# Designing a minibinder for the Mu-like prophage I protein

The target is the Mu-like prophage I protein from Fibrobacter, or possibly one domain of it.

Target sequence: MIVTNKTRHAVVYGKTVLLPGSNVVDYFDASKYPLLADMKEAGTLEVVEKATEKDIVAAINSANTQKVVDKLADKAKSGSVKAAADARKKMLDDFDAELAKAGKAKE

Starting binder: GKLPIKINGVTVEKVKSISELPPATGDYEYIVFVNYDGESYQLRVPRKKRRIALRTLRKLIRKNKNDPELVDILKKALKLIKERFPQ

All structures and binding outcomes here are computational predictions, and none has been measured.

## 1. What does Leu21Gly do to a binder loop?

Result: Leu21Gly leaves predicted binding about the same, so the starting design remains the running best. Leucine rests against the target's His9, which glycine only grazes. Binder Ile18 picks up a contact with that histidine, while binder Gln42 loses its hydrogen bond to it. The leucine side chain appears dispensable.

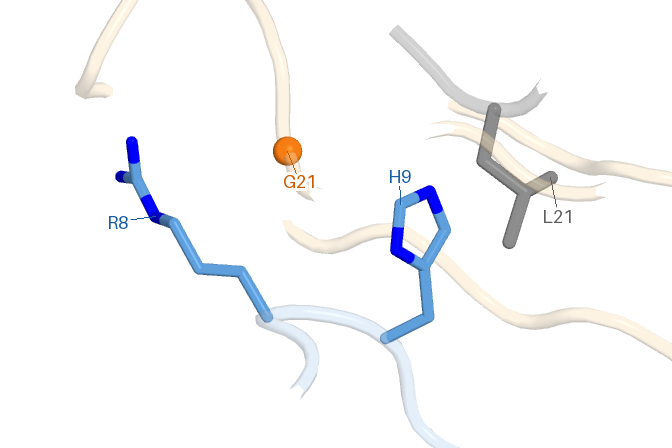
Leu21Gly near target Arg8 and His9, with the old binder laid onto the new pose, the old side chain gray, the new residue orange and target residues blue. These views use one predicted model apiece and draw its polar contacts as dashes; the text goes by what most predictions agree on, which may be fewer bonds.

## 2. How does Phe33Trp fare in the binder's third strand?

Result: Phe33Trp is expected to hurt greatly and is dropped. Phenylalanine lies against target Val12, within a stretch of binder that hydrogen-bonds to the target's backbone. With tryptophan, no reliable binding arrangement emerges. Its larger double ring may not fit where the two strands meet.

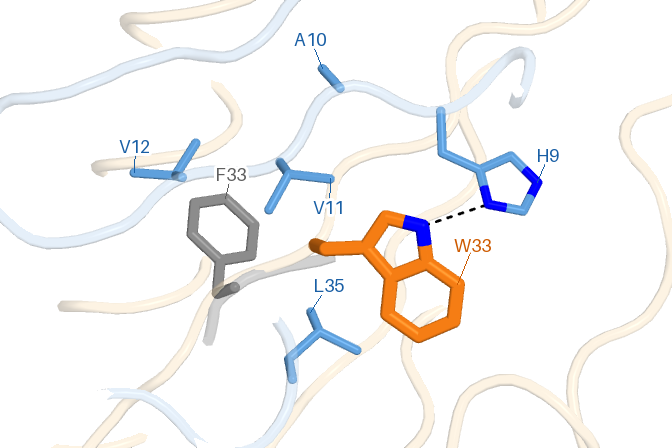
Phe33Trp with target His9, Ala10, Val11, Val12 and Leu35.

## 3. What happens when Leu21Arg adds a positive charge?

Result: Predicted binding is far weaker with Leu21Arg, and leucine stays. The original side chain touches target His9, but the arginine candidate cannot be placed on the target with confidence. Since glycine is tolerated, the likely problem is what arginine brings: length, or a positive charge near the target's Arg8.

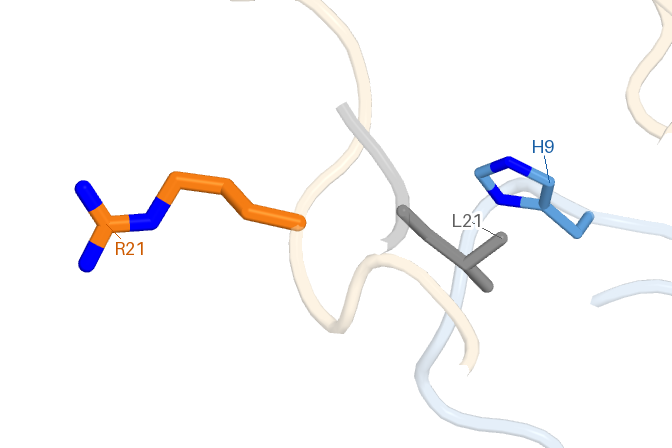
Leu21Arg beside target His9, with the candidate laid onto the earlier design's pose.

## 4. How does Lys76Leu play out in the binder's second helix?

Result: Lys76Leu is computed to be unfavorable and is not kept. Lysine only brushes target Gly14, whereas leucine settles against target Val12. An added hydrophobic contact is therefore no guarantee of progress. A flexible, polar side chain may better suit the backbone of this target loop.

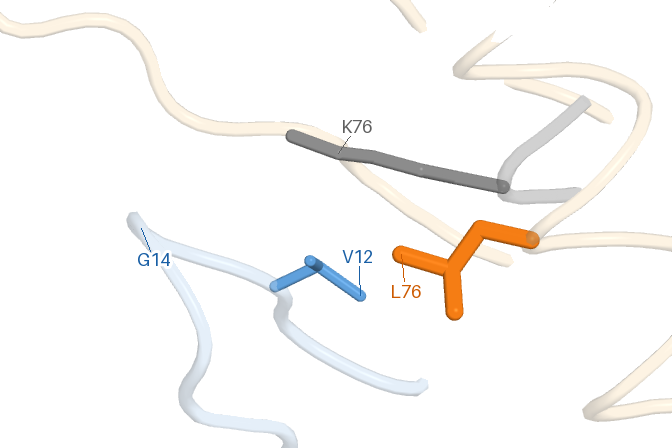
Lys76Leu with target Val12 and Gly14.

## 5. What is the effect of Ile18Pro?

Result: Ile18Pro is inferior by the score, so isoleucine remains. From a binder loop, isoleucine contacts Leu35 and Met39 on a target helix. Proline keeps both neighbors and adds target Asp38, so the contacts do not explain the decline. Proline's restricted backbone geometry is one possible cause.

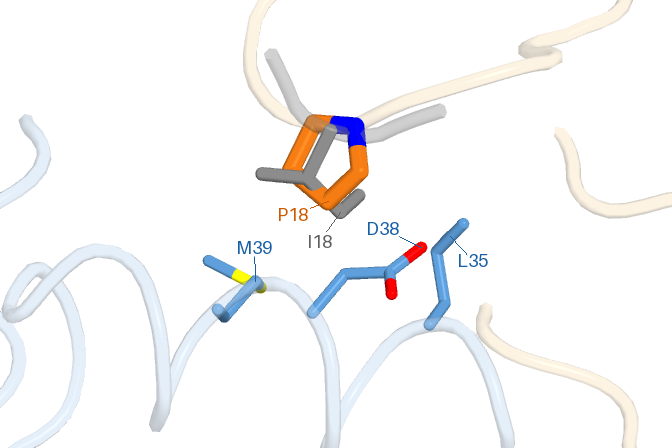
Ile18Pro with target Leu35, Asp38 and Met39.

## 6. What comes of shortening a side chain with Leu80Ala?

Result: Leu80Ala makes predicted binding much weaker and is set aside. Leucine reaches from the binder's second helix to Val17 on a target strand. With alanine, the modelled complex becomes uncertain, plausibly because a lone methyl group cannot supply the same hydrophobic packing.

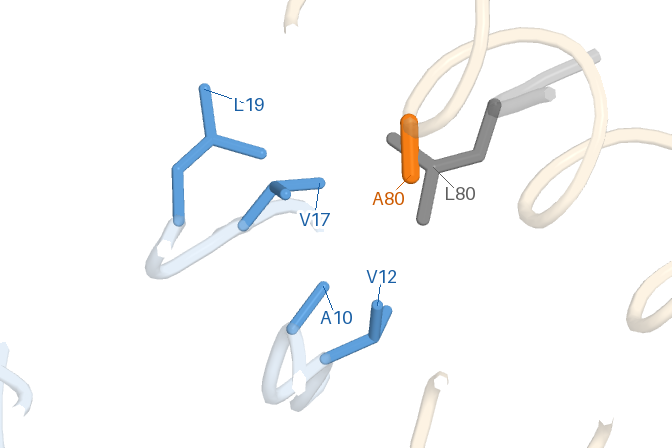
Leu80Ala with target Ala10, Val12, Val17 and Leu19.

## 7. How does Leu80Gln compare with the running best?

Result: Leu80Gln is computed to be strongly unfavorable, and leucine is retained. Glutamine is much nearer leucine's size, yet it too yields no dependable complex. Taken with alanine, this suggests that the contact with target Val17 needs both reach and a nonpolar surface.

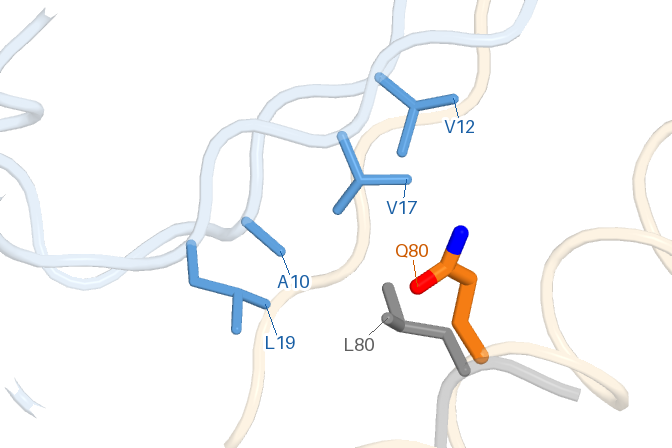
Leu80Gln laid onto the earlier design's pose, with target Ala10, Val12, Val17 and Leu19.

## 8. What does Val32Met change in the paired strand?

Result: Val32Met is about level by the score, so valine stays. Both residues touch target His9 and form backbone hydrogen bonds with target Ala10 and Val12. Methionine also reaches target Leu35, without a clear benefit. The backbone pairing, which either residue can supply, may be what matters most here.

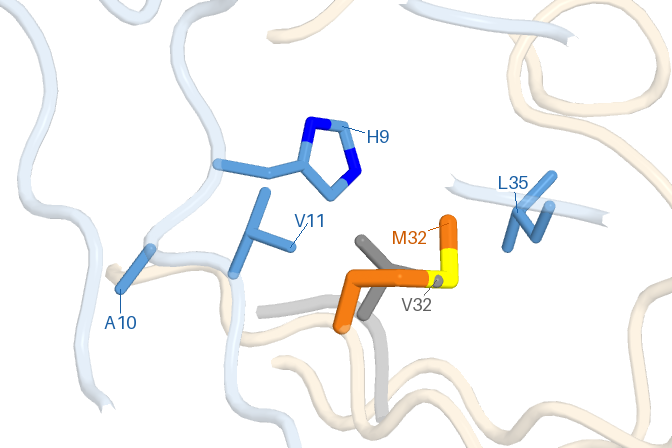
Val32Met with target His9, Ala10, Val11 and Leu35.

## 9. How does the polar substitution Leu21Asn fare?

Result: Leu21Asn is expected to make little difference and is not adopted. Asparagine gives up leucine's contact with target His9 and finds no lasting partner. Binder Pro22 now meets target Arg8 and His9, while binder Ala24 leaves Arg8. The loop seems able to compensate around a smaller residue.

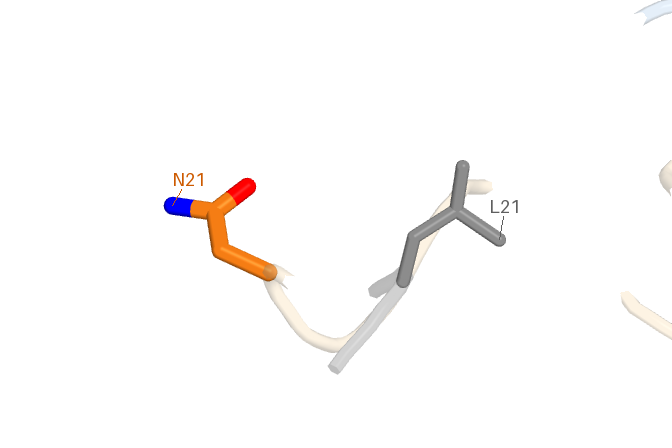
Leu21Asn, with the old binder laid onto the new pose and no target residue close enough to draw.

## 10. What do Lys16Met, Leu21Tyr and Ala24Ser do together?

Result: The three loop substitutions are expected to hurt severely, and none is kept. In the running best, Lys16 skims target Leu35, Leu21 meets target His9, and Ala24 meets target Arg8. The candidate has no trustworthy placement. A bulky tyrosine at position 21 would echo the arginine result, but the blame cannot be assigned to one substitution.

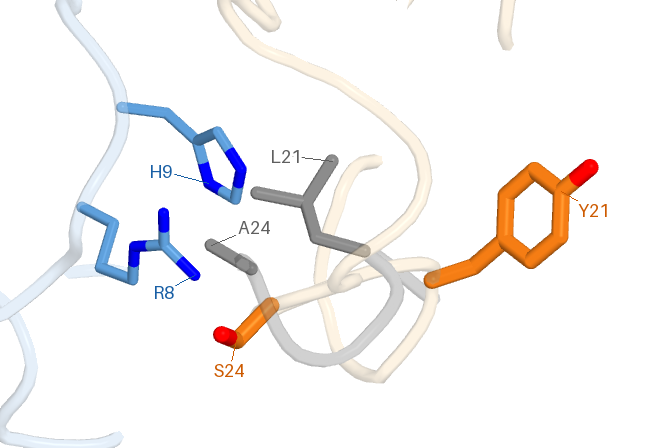
Leu21Tyr and Ala24Ser with target Arg8 and His9.

## 11. What follows from Val34Ala, just past the third strand?

Result: Val34Ala gives stronger predicted binding and becomes the running best. Alanine preserves valine's backbone hydrogen bond with target Val12 and its packing against target Tyr33, Leu35 and Leu36. Elsewhere, binder Val32 gains contact with target Leu35, and binder Gln42 stops packing against target His9. A smaller, unbranched side chain may let the surfaces fit together more comfortably.

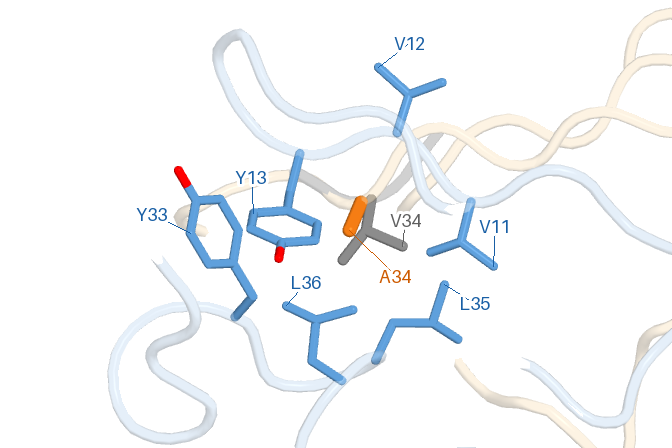
Val34Ala among target Val11, Val12, Tyr13, Tyr33, Leu35 and Leu36.

## 12. How does Tyr30Gln affect the strand's other end?

Result: Tyr30Gln is inferior to the running best by the score, so tyrosine stays. Glutamine retains the packing against target His9 and the backbone bond with target Ala10, and adds a hydrogen bond to His9. Meanwhile, binder Arg84 loses contact with target Leu19. An aromatic ring against the histidine may be worth more than the new polar bond.

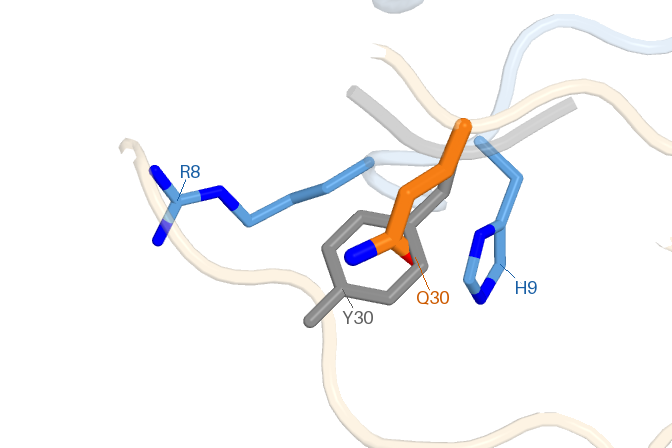
Tyr30Gln with target Arg8 and His9.

## 13. Does Gln87Met matter at the binder's tail?

Result: Predicted binding is essentially unchanged by Gln87Met, and glutamine remains. Neither residue holds a consistent contact with the target in this comparison, so the more hydrophobic side chain probably has nothing to bury itself against.

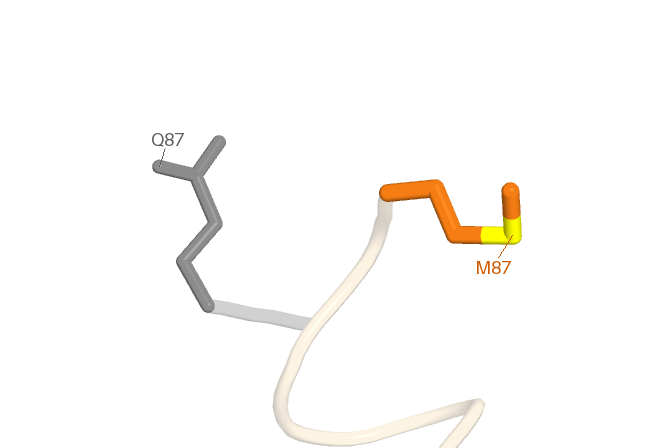
Gln87Met, with the old binder laid onto the new pose and no target residue near enough to show.

## 14. What happens with an aromatic ring from Ala34Tyr?

Result: Ala34Tyr is computed to be highly unfavorable and is discarded. Alanine sits against target Tyr33, Leu35 and Leu36 while its backbone bonds to target Val12. Tyrosine leaves no convincing bound structure. The order at this position, alanine ahead of valine and tyrosine far behind, suggests a tight space.

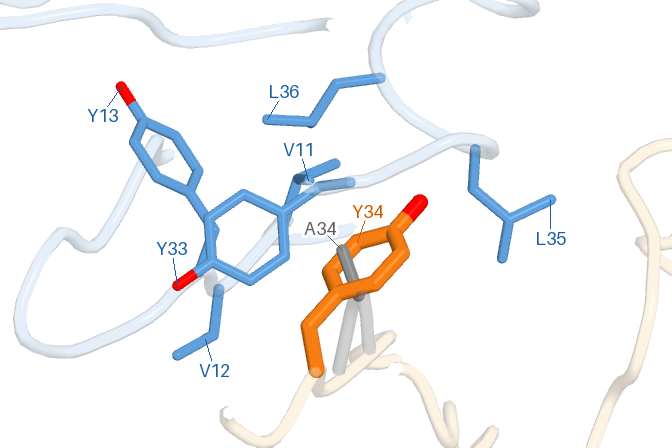
Ala34Tyr among target Val11, Val12, Tyr13, Tyr33, Leu35 and Leu36.

## 15. How does Tyr36Glu perform in the same loop?

Result: Tyr36Glu is expected to help, and it joins Val34Ala in the running best. Like tyrosine, glutamate lies against target Lys32 and Tyr33, but its negative charge also forms a salt bridge with the lysine. Binder Ile18 gains a contact with target Thr7. The charge pair may contribute, though shedding a bulky ring could matter as much.

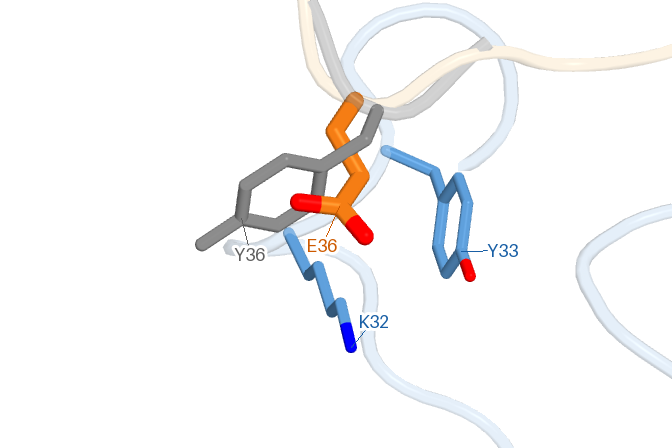
Tyr36Glu with target Lys32 and Tyr33.

## 16. What is the joint effect of Val32Phe, Asn35Asp and Glu36Phe?

Result: This combination is far inferior by the score, and the running best stands. Beforehand, binder Val32 pairs with the target strand and touches target Val11 and Leu35. Binder Asn35 grazes target Tyr33 and Pro34, and binder Glu36 holds the salt bridge. Afterward, the binder's position is unresolved. Two new rings could crowd the interface, but no substitution is tested alone.

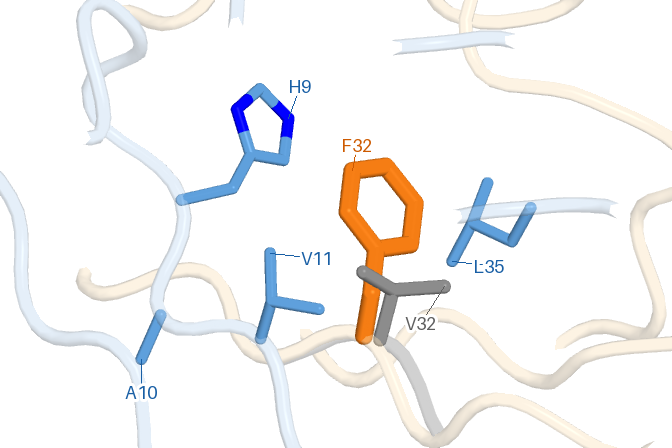
Val32Phe with target His9, Ala10, Val11 and Leu35.

## 17. What does the uncharged replacement Glu36Met do?

Result: Glu36Met is computed to be roughly neutral, so glutamate carries forward. Methionine stays against target Tyr33 but loses both the packing and the salt bridge with target Lys32. The charge pair thus looks optional. Glutamate and methionine share a flexible, unbranched shape, which may suit this spot better than tyrosine's ring.

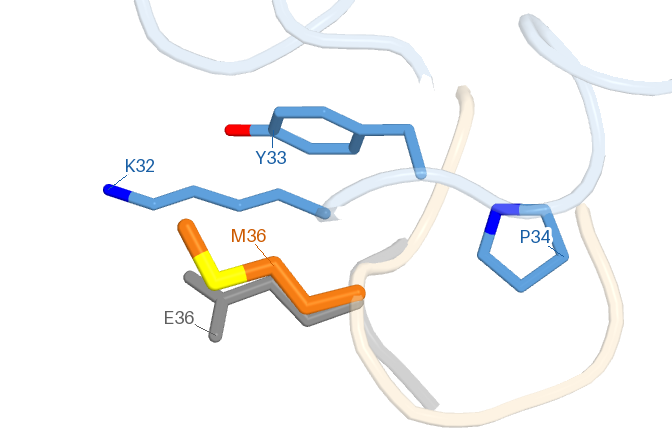
Glu36Met with target Lys32, Tyr33 and Pro34.

## 18. How do Pro22Ala, Ser40Asp and Arg84Gly fare as a set?

Result: Predicted binding is stronger, and all three enter the running best. In a binder loop, Ala22 makes a backbone hydrogen bond to target His9, where proline had no stable contact. In the fourth strand, Asp40 rests on target Leu35, which serine hardly reached. Gly84, in the tail loop, gives up arginine's contact with target Leu19.

Other contacts shift too. Binder Phe85 now meets target Ala10, and binder Pro86 meets target Leu19. Binder Ile18 trades target Thr7 for Asp38, and binder Leu21 leaves target His9. Added flexibility may let both loops settle, but the gain can only be credited to the set.

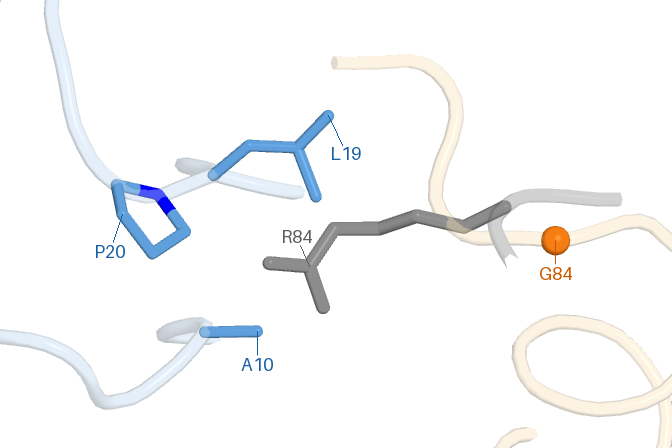
Arg84Gly with target Ala10, Leu19 and Pro20.

## What this target wants from a binder

The best design overall is candidate 18, carrying Pro22Ala, Val34Ala, Tyr36Glu, Ser40Asp and Arg84Gly. Its predicted binding is far stronger than the starting design's, and its interface is modelled with confidence.

Final binder: GKLPIKINGVTVEKVKSISELAPATGDYEYIVFANEDGEDYQLRVPRKKRRIALRTLRKLIRKNKNDPELVDILKKALKLIKEGFPQ

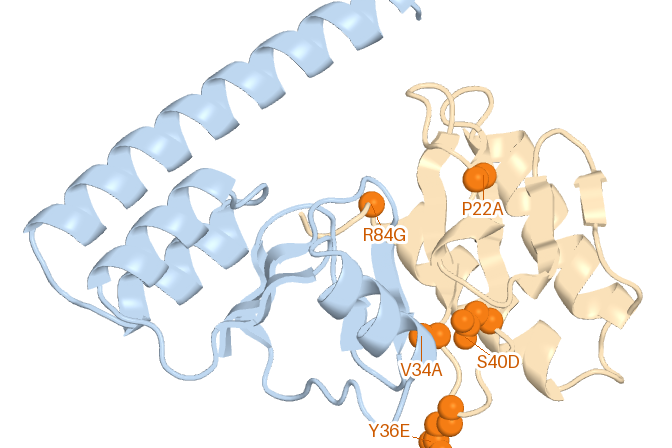
The whole final complex, with the target pale blue, the binder pale orange and side chains that differ from the start as orange spheres.

The predictions favor a binder that pairs a strand with the target's Ala10 to Val12, using the backbone of binder positions 30, 32 and 34. Along that stretch they prefer tyrosine at 30 against target His9, valine or methionine at 32, phenylalanine at 33 against target Val12, and a small alanine at 34.

Hydrophobic packing flanks the strand, with binder Ile18 on target Met39 and binder Leu80 on target Val17. Position 36 does best with a flexible side chain beside target Tyr33, whether glutamate or methionine. Lysine is preferred to leucine at 76, and in the final model it hydrogen-bonds to the backbone of target Gly14. Binder Ala22, Asp40 and Gly84 are favored as a group, with the tail lying against target Ala10, Leu19 and Thr65.

The predictions argue most strongly against extra bulk at binder positions 33 and 34, a short or polar residue at 80, and arginine at 21. Proline at 18 and glutamine at 30 carry smaller but clear predicted costs, even though each adds an interaction with the target.